# Shaping a nanobody against an SRPBCC family protein

The target was an SRPBCC family protein from Bacillaceae, possibly a single domain of it. Its site spanned helices, strands and loops, mixing aromatic side chains with acidic ones.

Target sequence: MATLIVTDEIIIHAPLSKVWDVLIKSKYIREWDDLPDDFPEEVLDVGSEIIWDFPDGSFSKNTVVKAEEGKEMQIALYVSNWEVTPKLGEIIYSFEILMHGDGTRLRLRHGDFSLLSNGEDYQEASAKFSAIAKRKIKQLAENR

Starting nanobody (VHH, 112 residues): EVQLVESGGGLVQAGGSLRLSCVASGITDGLKMMAWYRQPPGNERDWVATIRPFILVYADSVKGRFTVSRDNAKNTLYLQMNSLEPEDTATYYCWDGRSKIWGQGTLVTVSS

Predicted structure:
């Protein structure tokens, strides 16, 4: 069975608690990801929804489906105009953190994009963005 | 006061290539959710591609021929268009998802 999963990781010289804050607080997420200007929540938790409305009437929705403090956050992707729609929660962006000495290891795992008709495009884009996002998360967590 | 300015349009022969630019001003924290749309003469604006942190999605009609990229240091979104066809003739617009502002558009004409 073919899969299209992106994995990446980076060592961050900051405590787990600081890296966790960078992952869940909207003020940091605006730096390493994107949020609508009027997004109302300061801290994301399970059930938080990030919704983008497009001019053609379609939308995308990122839902936090897992947020285990100091361990892992998972965000489910839904796009209203997908030709083939995977089961709810089958397209996941996962951010896992683990202790690494006095610092933190951040692991990213995204997919499985093979469930989408254009999954290879998603895989390529996710890999490129993950390389950038992990460094921005590191910079924010290390207070740089 | 976000402003978007597209450039790079022009006349090109079928099979040719063009790269469009969308320079954003009034954005202080980098380019985020952005999209390209196009309006063929006499028709409605059609979606071309969307770029956001973990997602880059293309309309089926341009898949494999068009590539979106961005340079946050220059606040610029790009559309690389290869293997152009006469059906790609349109005014191309960029759109910012945060401010919901459109650019003025840049005309691309593809001749046989």
């Amino acid at each position: 069975m073919a899969t299209l999963i992106v994995t990446d990781e980076i060592i961050i010289h900051a405590p787990l608690s600081k890296v966790w804050d960078v992952l869940i607080k909207s003020k940091y997420i605006r730096e390493w990801d994107d949020l609508p200007d009027d997004f109302p929540e300061e801290v994301l938790d399970v059930g938080s929804e990030i919704i983008w409305d497009f001019p053609d009437g379609s939308f995308s929705k990122n839902t936090v489906v897992k947020a285990e403090e100091g361990k892992e956050m998972q965000i489910a992707l839904y796009v209203s105009n997908w030709e083939v729609t995977p089961k709810l929660g089958e397209i996941i962006y996962s951010f896992e953190i683990l202790m690494h000495g006095d610092g933190t290891r951040l692991r990213l795992r995204h997919g499985d994009f093979s469930l989408l008709s254009n999954g290879e495009d998603y895989q390529e884009a996710s890999a490129k963005f993950s390389a950038i996002a992990k460094r921005k998360i590191k910079q924010l967590a290390e207070n740089r | 006061e976000v402003q978007l300015v597209e450039s790079g349009g022009g006349l090109v022969q079928a099979g040719g290539s063009l790269r469009l630019s969308c320079v954003a001003s009034g954005i202080t924290d980098g380019l985020k959710m952005m999209a390209w749309y196009r309006q063929p003469p006499g028709n409605e604006r059609d979606w071309v591609a969307t770029i956001r942190p973990f997602i880059l999605v293309y309309a089926d009609s341009v898949k494999g021929r068009f590539t979106v990229s961005r340079d946050n240091a220059k606040n610029t979104l790009y559309l690389q268009m290869n293997s152009l066809e006469p059906e790609d003739t349109a005014t191309y617009y960029c759109w910012d998802g945060r401010s919901k502002i459109w650019g003025q558009g840049t005309l691309v004409t593809v001749s046989s």

All structures and outcomes here were computed, with a structure prediction model scoring each variant's interface, and nothing was measured. Residues are numbered sequentially along each chain, without an antibody numbering scheme. Every change was made to the binder's working design, meaning the best one so far.

## Design 1: T50S

T50S, in CDR2, ranked higher than the start and became the working design. Threonine had only grazed target F54, whereas the smaller serine packed against it. The pose shifted, bringing binder framework residue W47 onto target F54 and P55 while binder I55 and V57 left target Y122. Removing a methyl group may have let the nanobody settle differently.

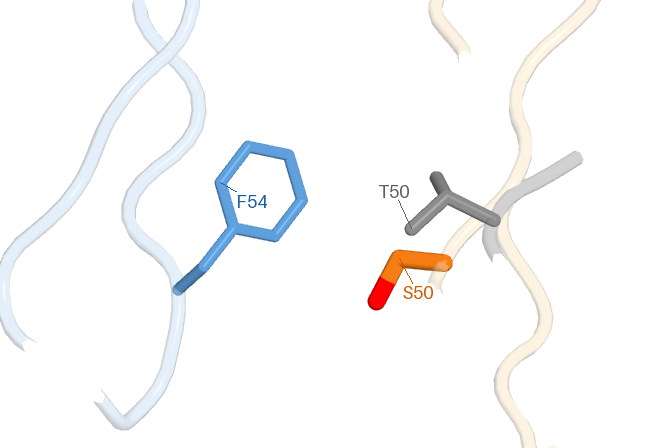
T50S beside target F54, with the old side chain gray, the new one orange and target residues blue. Only one of the repeated predictions is pictured each time, with dashes for its possible hydrogen bonds; the description keeps to bonds found in a majority of the models.

## Design 2: S50A and L56N

With S50A and L56N in CDR2, predicted binding was far weaker. Binder L56 had packed on target D121 and Y122 and made a backbone hydrogen bond to Y122, while binder S50 had rested on target F54. In the shifted pose, neither replacement held a steady contact. Polar asparagine plausibly substituted poorly for leucine against an aromatic ring, although the changes were not separated.

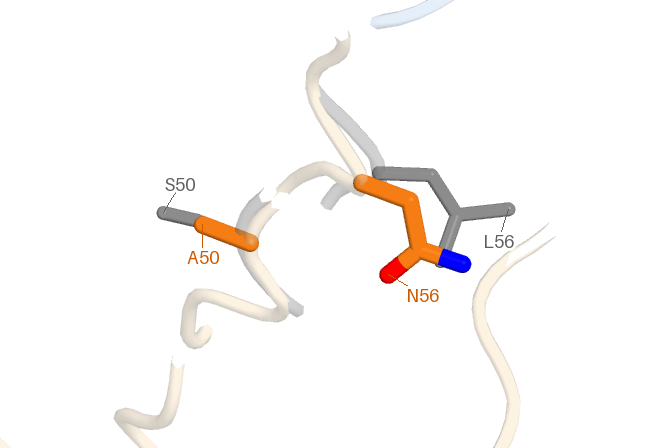
L56N and S50A, with the old binder laid onto the new pose and no target residue near enough to draw.

## Design 3: L56G, V57L and R98L

Combining L56G and V57L in CDR2 with R98L in CDR3 ranked much lower. The model could not place this binder with confidence, so its new contacts were unknown. The changes removed the leucine on target Y122, enlarged the valine on target F54 and V79, and eliminated salt bridges to target D34 and D37. Any of these could have mattered.

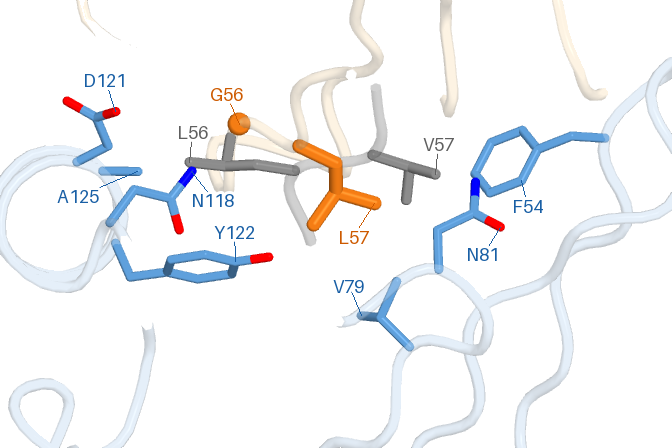
V57L and L56G, shown with target F54, V79, N81, D121 and Y122.

## Design 4: V57I and Y58W

Predicted affinity decreased with the CDR2 changes V57I and Y58W. Binder V57 had packed on target F54 and V79, but isoleucine merely brushed target S60. Binder Y58 had made a backbone hydrogen bond to target N81, whereas tryptophan lay against target F54, S60 and Y122. The larger pair may have displaced the loop, since the pose moved and binder W47 left target F54.

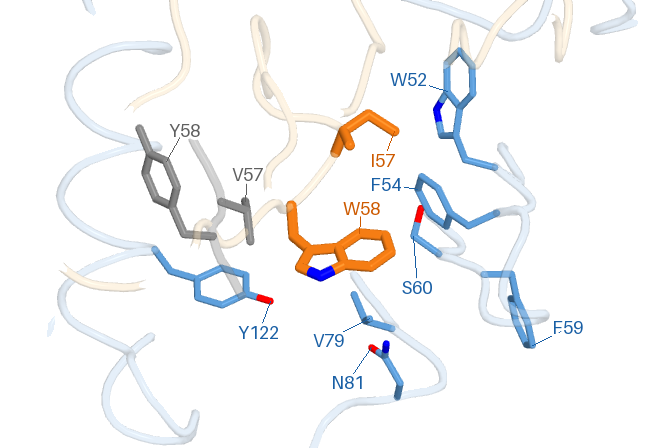
Y58W and V57I near target F54, S60, V79, N81 and Y122, with the old binder overlaid on the new pose.

## Design 5: S50N and Y58R

S50N and Y58R, both in CDR2, made the modelled interaction weaker. Asparagine still packed on target F54, and arginine traded the backbone bond to target N81 for salt bridges with target D121 and E124. The pose shifted, and binder W47 lost target F54 and P55. The new charge pairs apparently did not compensate.

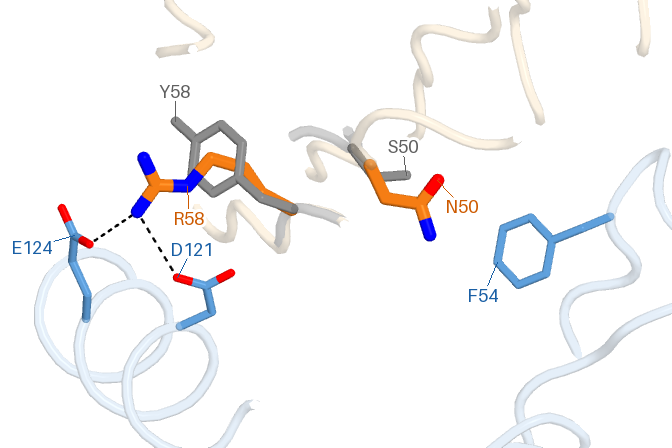
Y58R and S50N with target F54, D121 and E124, the old binder superposed on the new pose.

## Design 6: M33K and P53G

M33K in CDR1 and P53G in CDR2 ranked far higher, and this became the working design. Methionine had packed on target F54 and made a backbone hydrogen bond to target D34. Lysine formed a salt bridge with D34 and packed on target W52, a natural fit for a long carbon chain ending in a positive charge.

Proline had packed on target F129, which glycine hardly touched. Glycine's flexibility may have helped the loop settle, but neither change was tested alone.

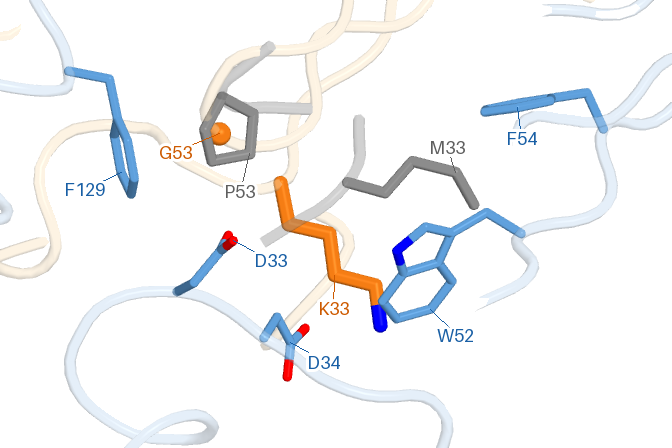
M33K and P53G among target D33, D34, W52, F54 and F129.

## Design 7: S50T, R52V and V57A

Predicted affinity increased with S50T, R52V and V57A in CDR2, and all were carried forward. Valine packed on target D34 and W52, where arginine had lain on target W52 and F54. Alanine kept contact with target F54 but gave up V79. Elsewhere, binder L31 gained packing on target W32, F129 and I132, suggesting that a trimmer CDR2 let CDR1 sit closer.

The restored threonine also packed on target F54, so serine's earlier advantage may have depended on its neighbors.

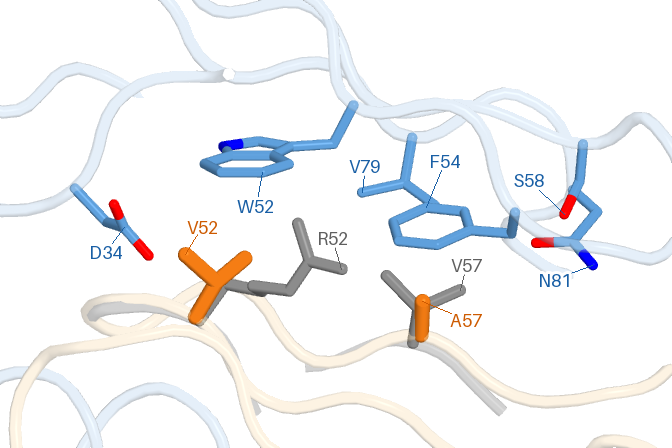
R52V and V57A, shown with target D34, W52, F54 and V79.

## Design 8: A57D

A57D alone, in CDR2, was inferior by the score. Aspartate kept alanine's packing on target F54 and added hydrogen bonds to target S58 and N81, but it brought a negative charge close to target D56. Binder F54 also lost contact with target L77. Repulsion and the cost of shedding water from a carboxylate probably outweighed the new bonds.

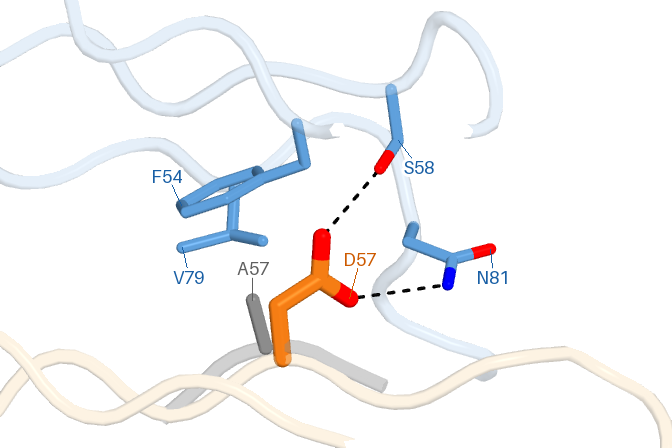
A57D beside target F54, S58, V79 and N81.

## Design 9: V52W, G53K and K100R

With V52W and G53K in CDR2 and K100R in CDR3, predicted affinity decreased sharply. Tryptophan hydrogen-bonded to target D34 but lost valine's packing on target W52. Lysine 53 paired with target D33 and packed on F129, both of which glycine had only skimmed. Arginine 100 formed salt bridges with target D38 and D53, where lysine had just grazed D37. These contacts belonged to a different pose, perhaps because the bulkier CDR2 no longer fitted the old one.

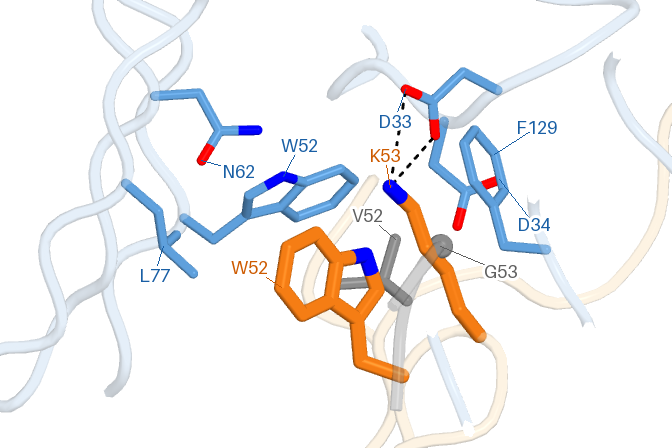
V52W and G53K, drawn with target D33, D34, W52 and F129.

## Design 10: L31Y, K32H and T50M

L31Y and K32H in CDR1, with T50M in CDR2, left predicted binding about the same, and the working design stayed. Tyrosine kept leucine's packing on target W32, F129 and I132 and added a hydrogen bond to the backbone of target E31. Histidine lost lysine's bonds to the backbone of target R30, E31 and D33, while methionine still packed on target F54. Gains and losses may have cancelled.

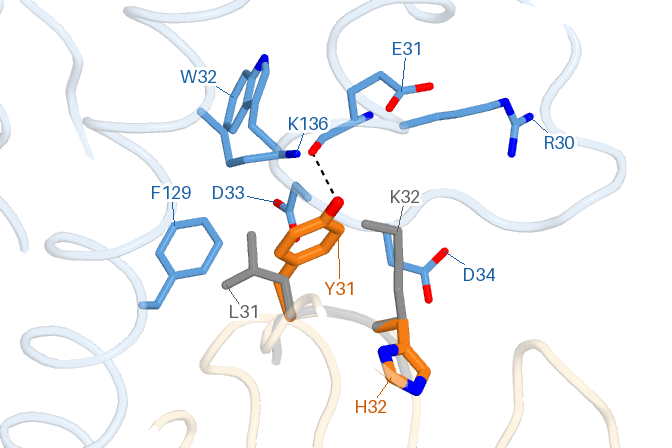
L31Y and K32H with target R30, E31, W32, D33, D34 and F129.

## Design 11: D29S

The CDR1 change D29S ranked about level with the working design and was not kept. Aspartate had formed a salt bridge with target K136, while serine made no lasting contact. The bridge seemed to contribute little, as is common for charge pairs exposed to water.

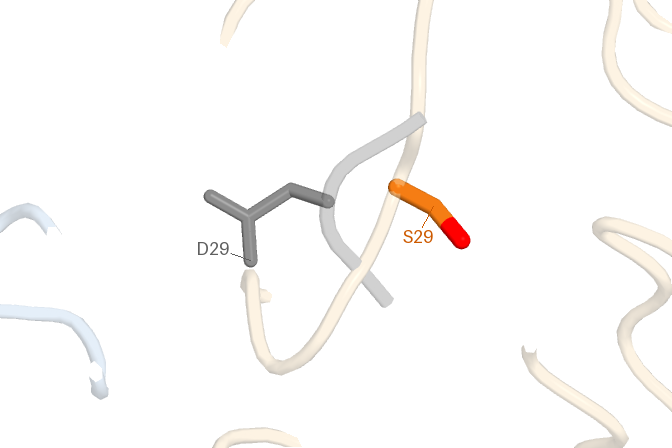
D29S, with the old binder laid onto the new pose and no target residue within drawing range.

## Design 12: V52L and L56N

The modelled interaction became much weaker with V52L and L56N in CDR2. Valine had sat on target D34 and W52, but in the shifted pose leucine 52 lay on target F54, S60 and V79. Asparagine made only glancing contact with target Y122 and A125, losing the packing and backbone bond of binder L56. Binder L31 also left target W32, F129 and I132. As in Design 2, L56N had a partner, so its own cost remained uncertain.

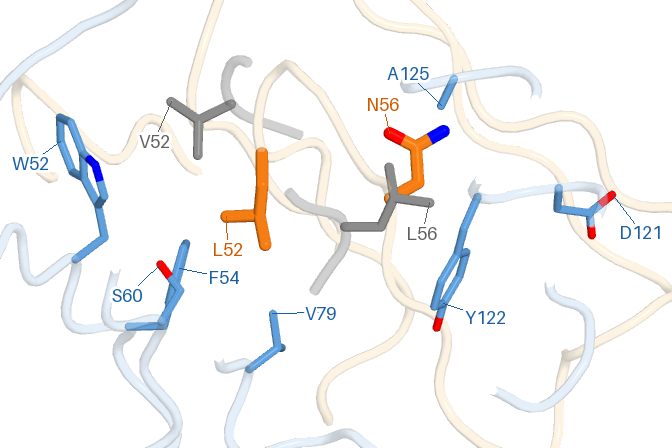
L56N and V52L with target W52, F54, S60, V79, Y122 and A125.

## Design 13: D29T

Predicted affinity was essentially unchanged by D29T in CDR1, and the working design was retained. Like serine, threonine gave up the salt bridge to target K136 and found no steady partner, again suggesting that the bridge was dispensable.

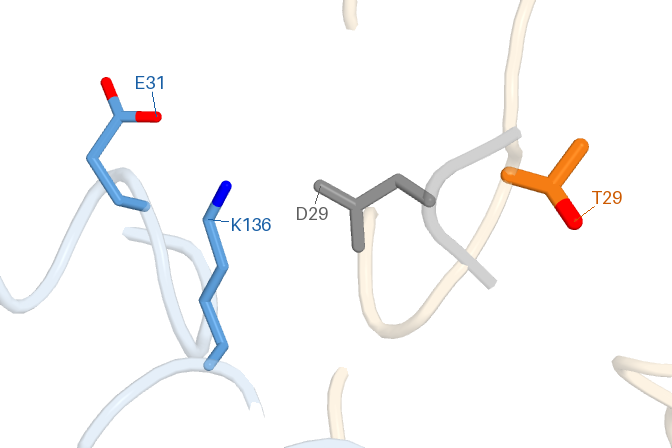
D29T near target E31 and K136.

## Design 14: K32Q, L56M and Y58L

K32Q in CDR1, together with L56M and Y58L in CDR2, ranked lower. Glutamine exchanged lysine's bonds to the backbone of target R30, E31 and D33 for bonds to the L35 backbone and D37. Methionine preserved most of leucine's contacts, including target Y122, but leucine 58 lost the backbone bond to target N81. Binder L31 came off target W32, F129 and I132, so a poorly seated CDR1 may have contributed.

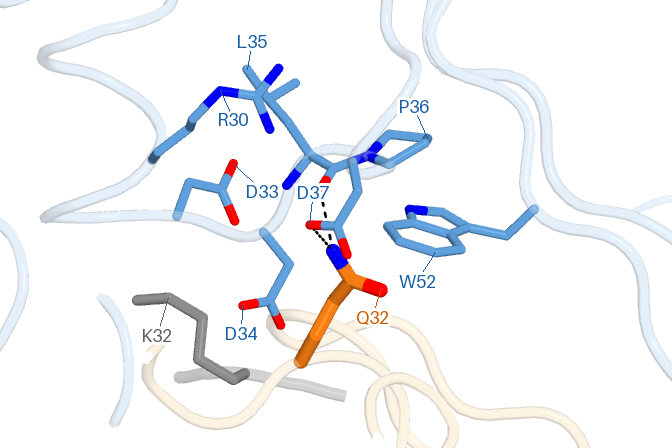
K32Q among target R30, D33, D34, L35, D37 and W52.

## Design 15: K33D and Y58H

Predicted binding was far weaker with K33D in CDR1 and Y58H in CDR2. In the working design, binder K33 packed on target W52 and made a backbone hydrogen bond to target D34. Aspartate scarcely reached either, and binder L31 again lost its packing. Histidine kept the backbone bond to target N81, making a short, negative side chain beside an acidic loop the likelier, though unisolated, cause.

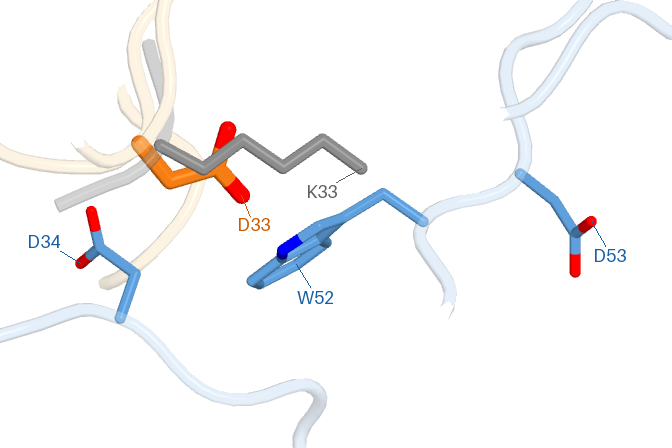
K33D beside target D34, W52 and D53.

## What the target wants from a binder

Design 7 was the best overall. It ranked far higher than the start, had a confidently predicted interface, and differed by M33K, R52V, P53G and V57A.

Final sequence: EVQLVESGGGLVQAGGSLRLSCVASGITDGLKKMAWYRQPPGNERDWVATIVGFILAYADSVKGRFTVSRDNAKNTLYLQMNSLEPEDTATYYCWDGRSKIWGQGTLVTVSS

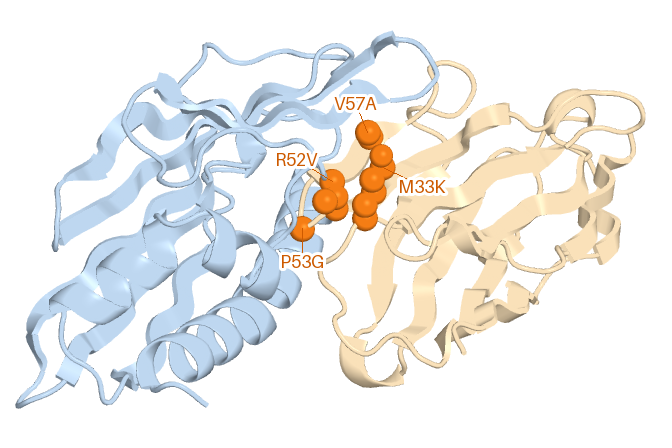
The final complex, with the target pale blue, the binder pale orange and side chains that differ from the start as orange spheres.

The predictions favored hydrophobic packing by CDR1 and CDR2. Binder F54, which was never varied, nestled among target L77, Y93, F113, Y122 and F129. Binder L31 covered target W32, F129 and I132, and tyrosine could make similar contacts. Binder L56 lay on target Y122, and every design that replaced it ranked lower, though always with other changes. Binder W47 and T50 rested on target F54.

Near target D33 and D34, the predictions favored lysine at binder position 33, with binder K32 bonding to the target backbone. In CDR2 they favored compact residues, with valine at 52, glycine at 53 and alanine at 57, alongside the original Y58. Binder position 29 tolerated small neutral replacements.

The predictions argued against acidic side chains at binder positions 33 and 57, asparagine or glycine at 56, and swapping the compact CDR2 residues for bulkier ones. Extra salt bridges and hydrogen bonds were poor guides when the surrounding packing was lost.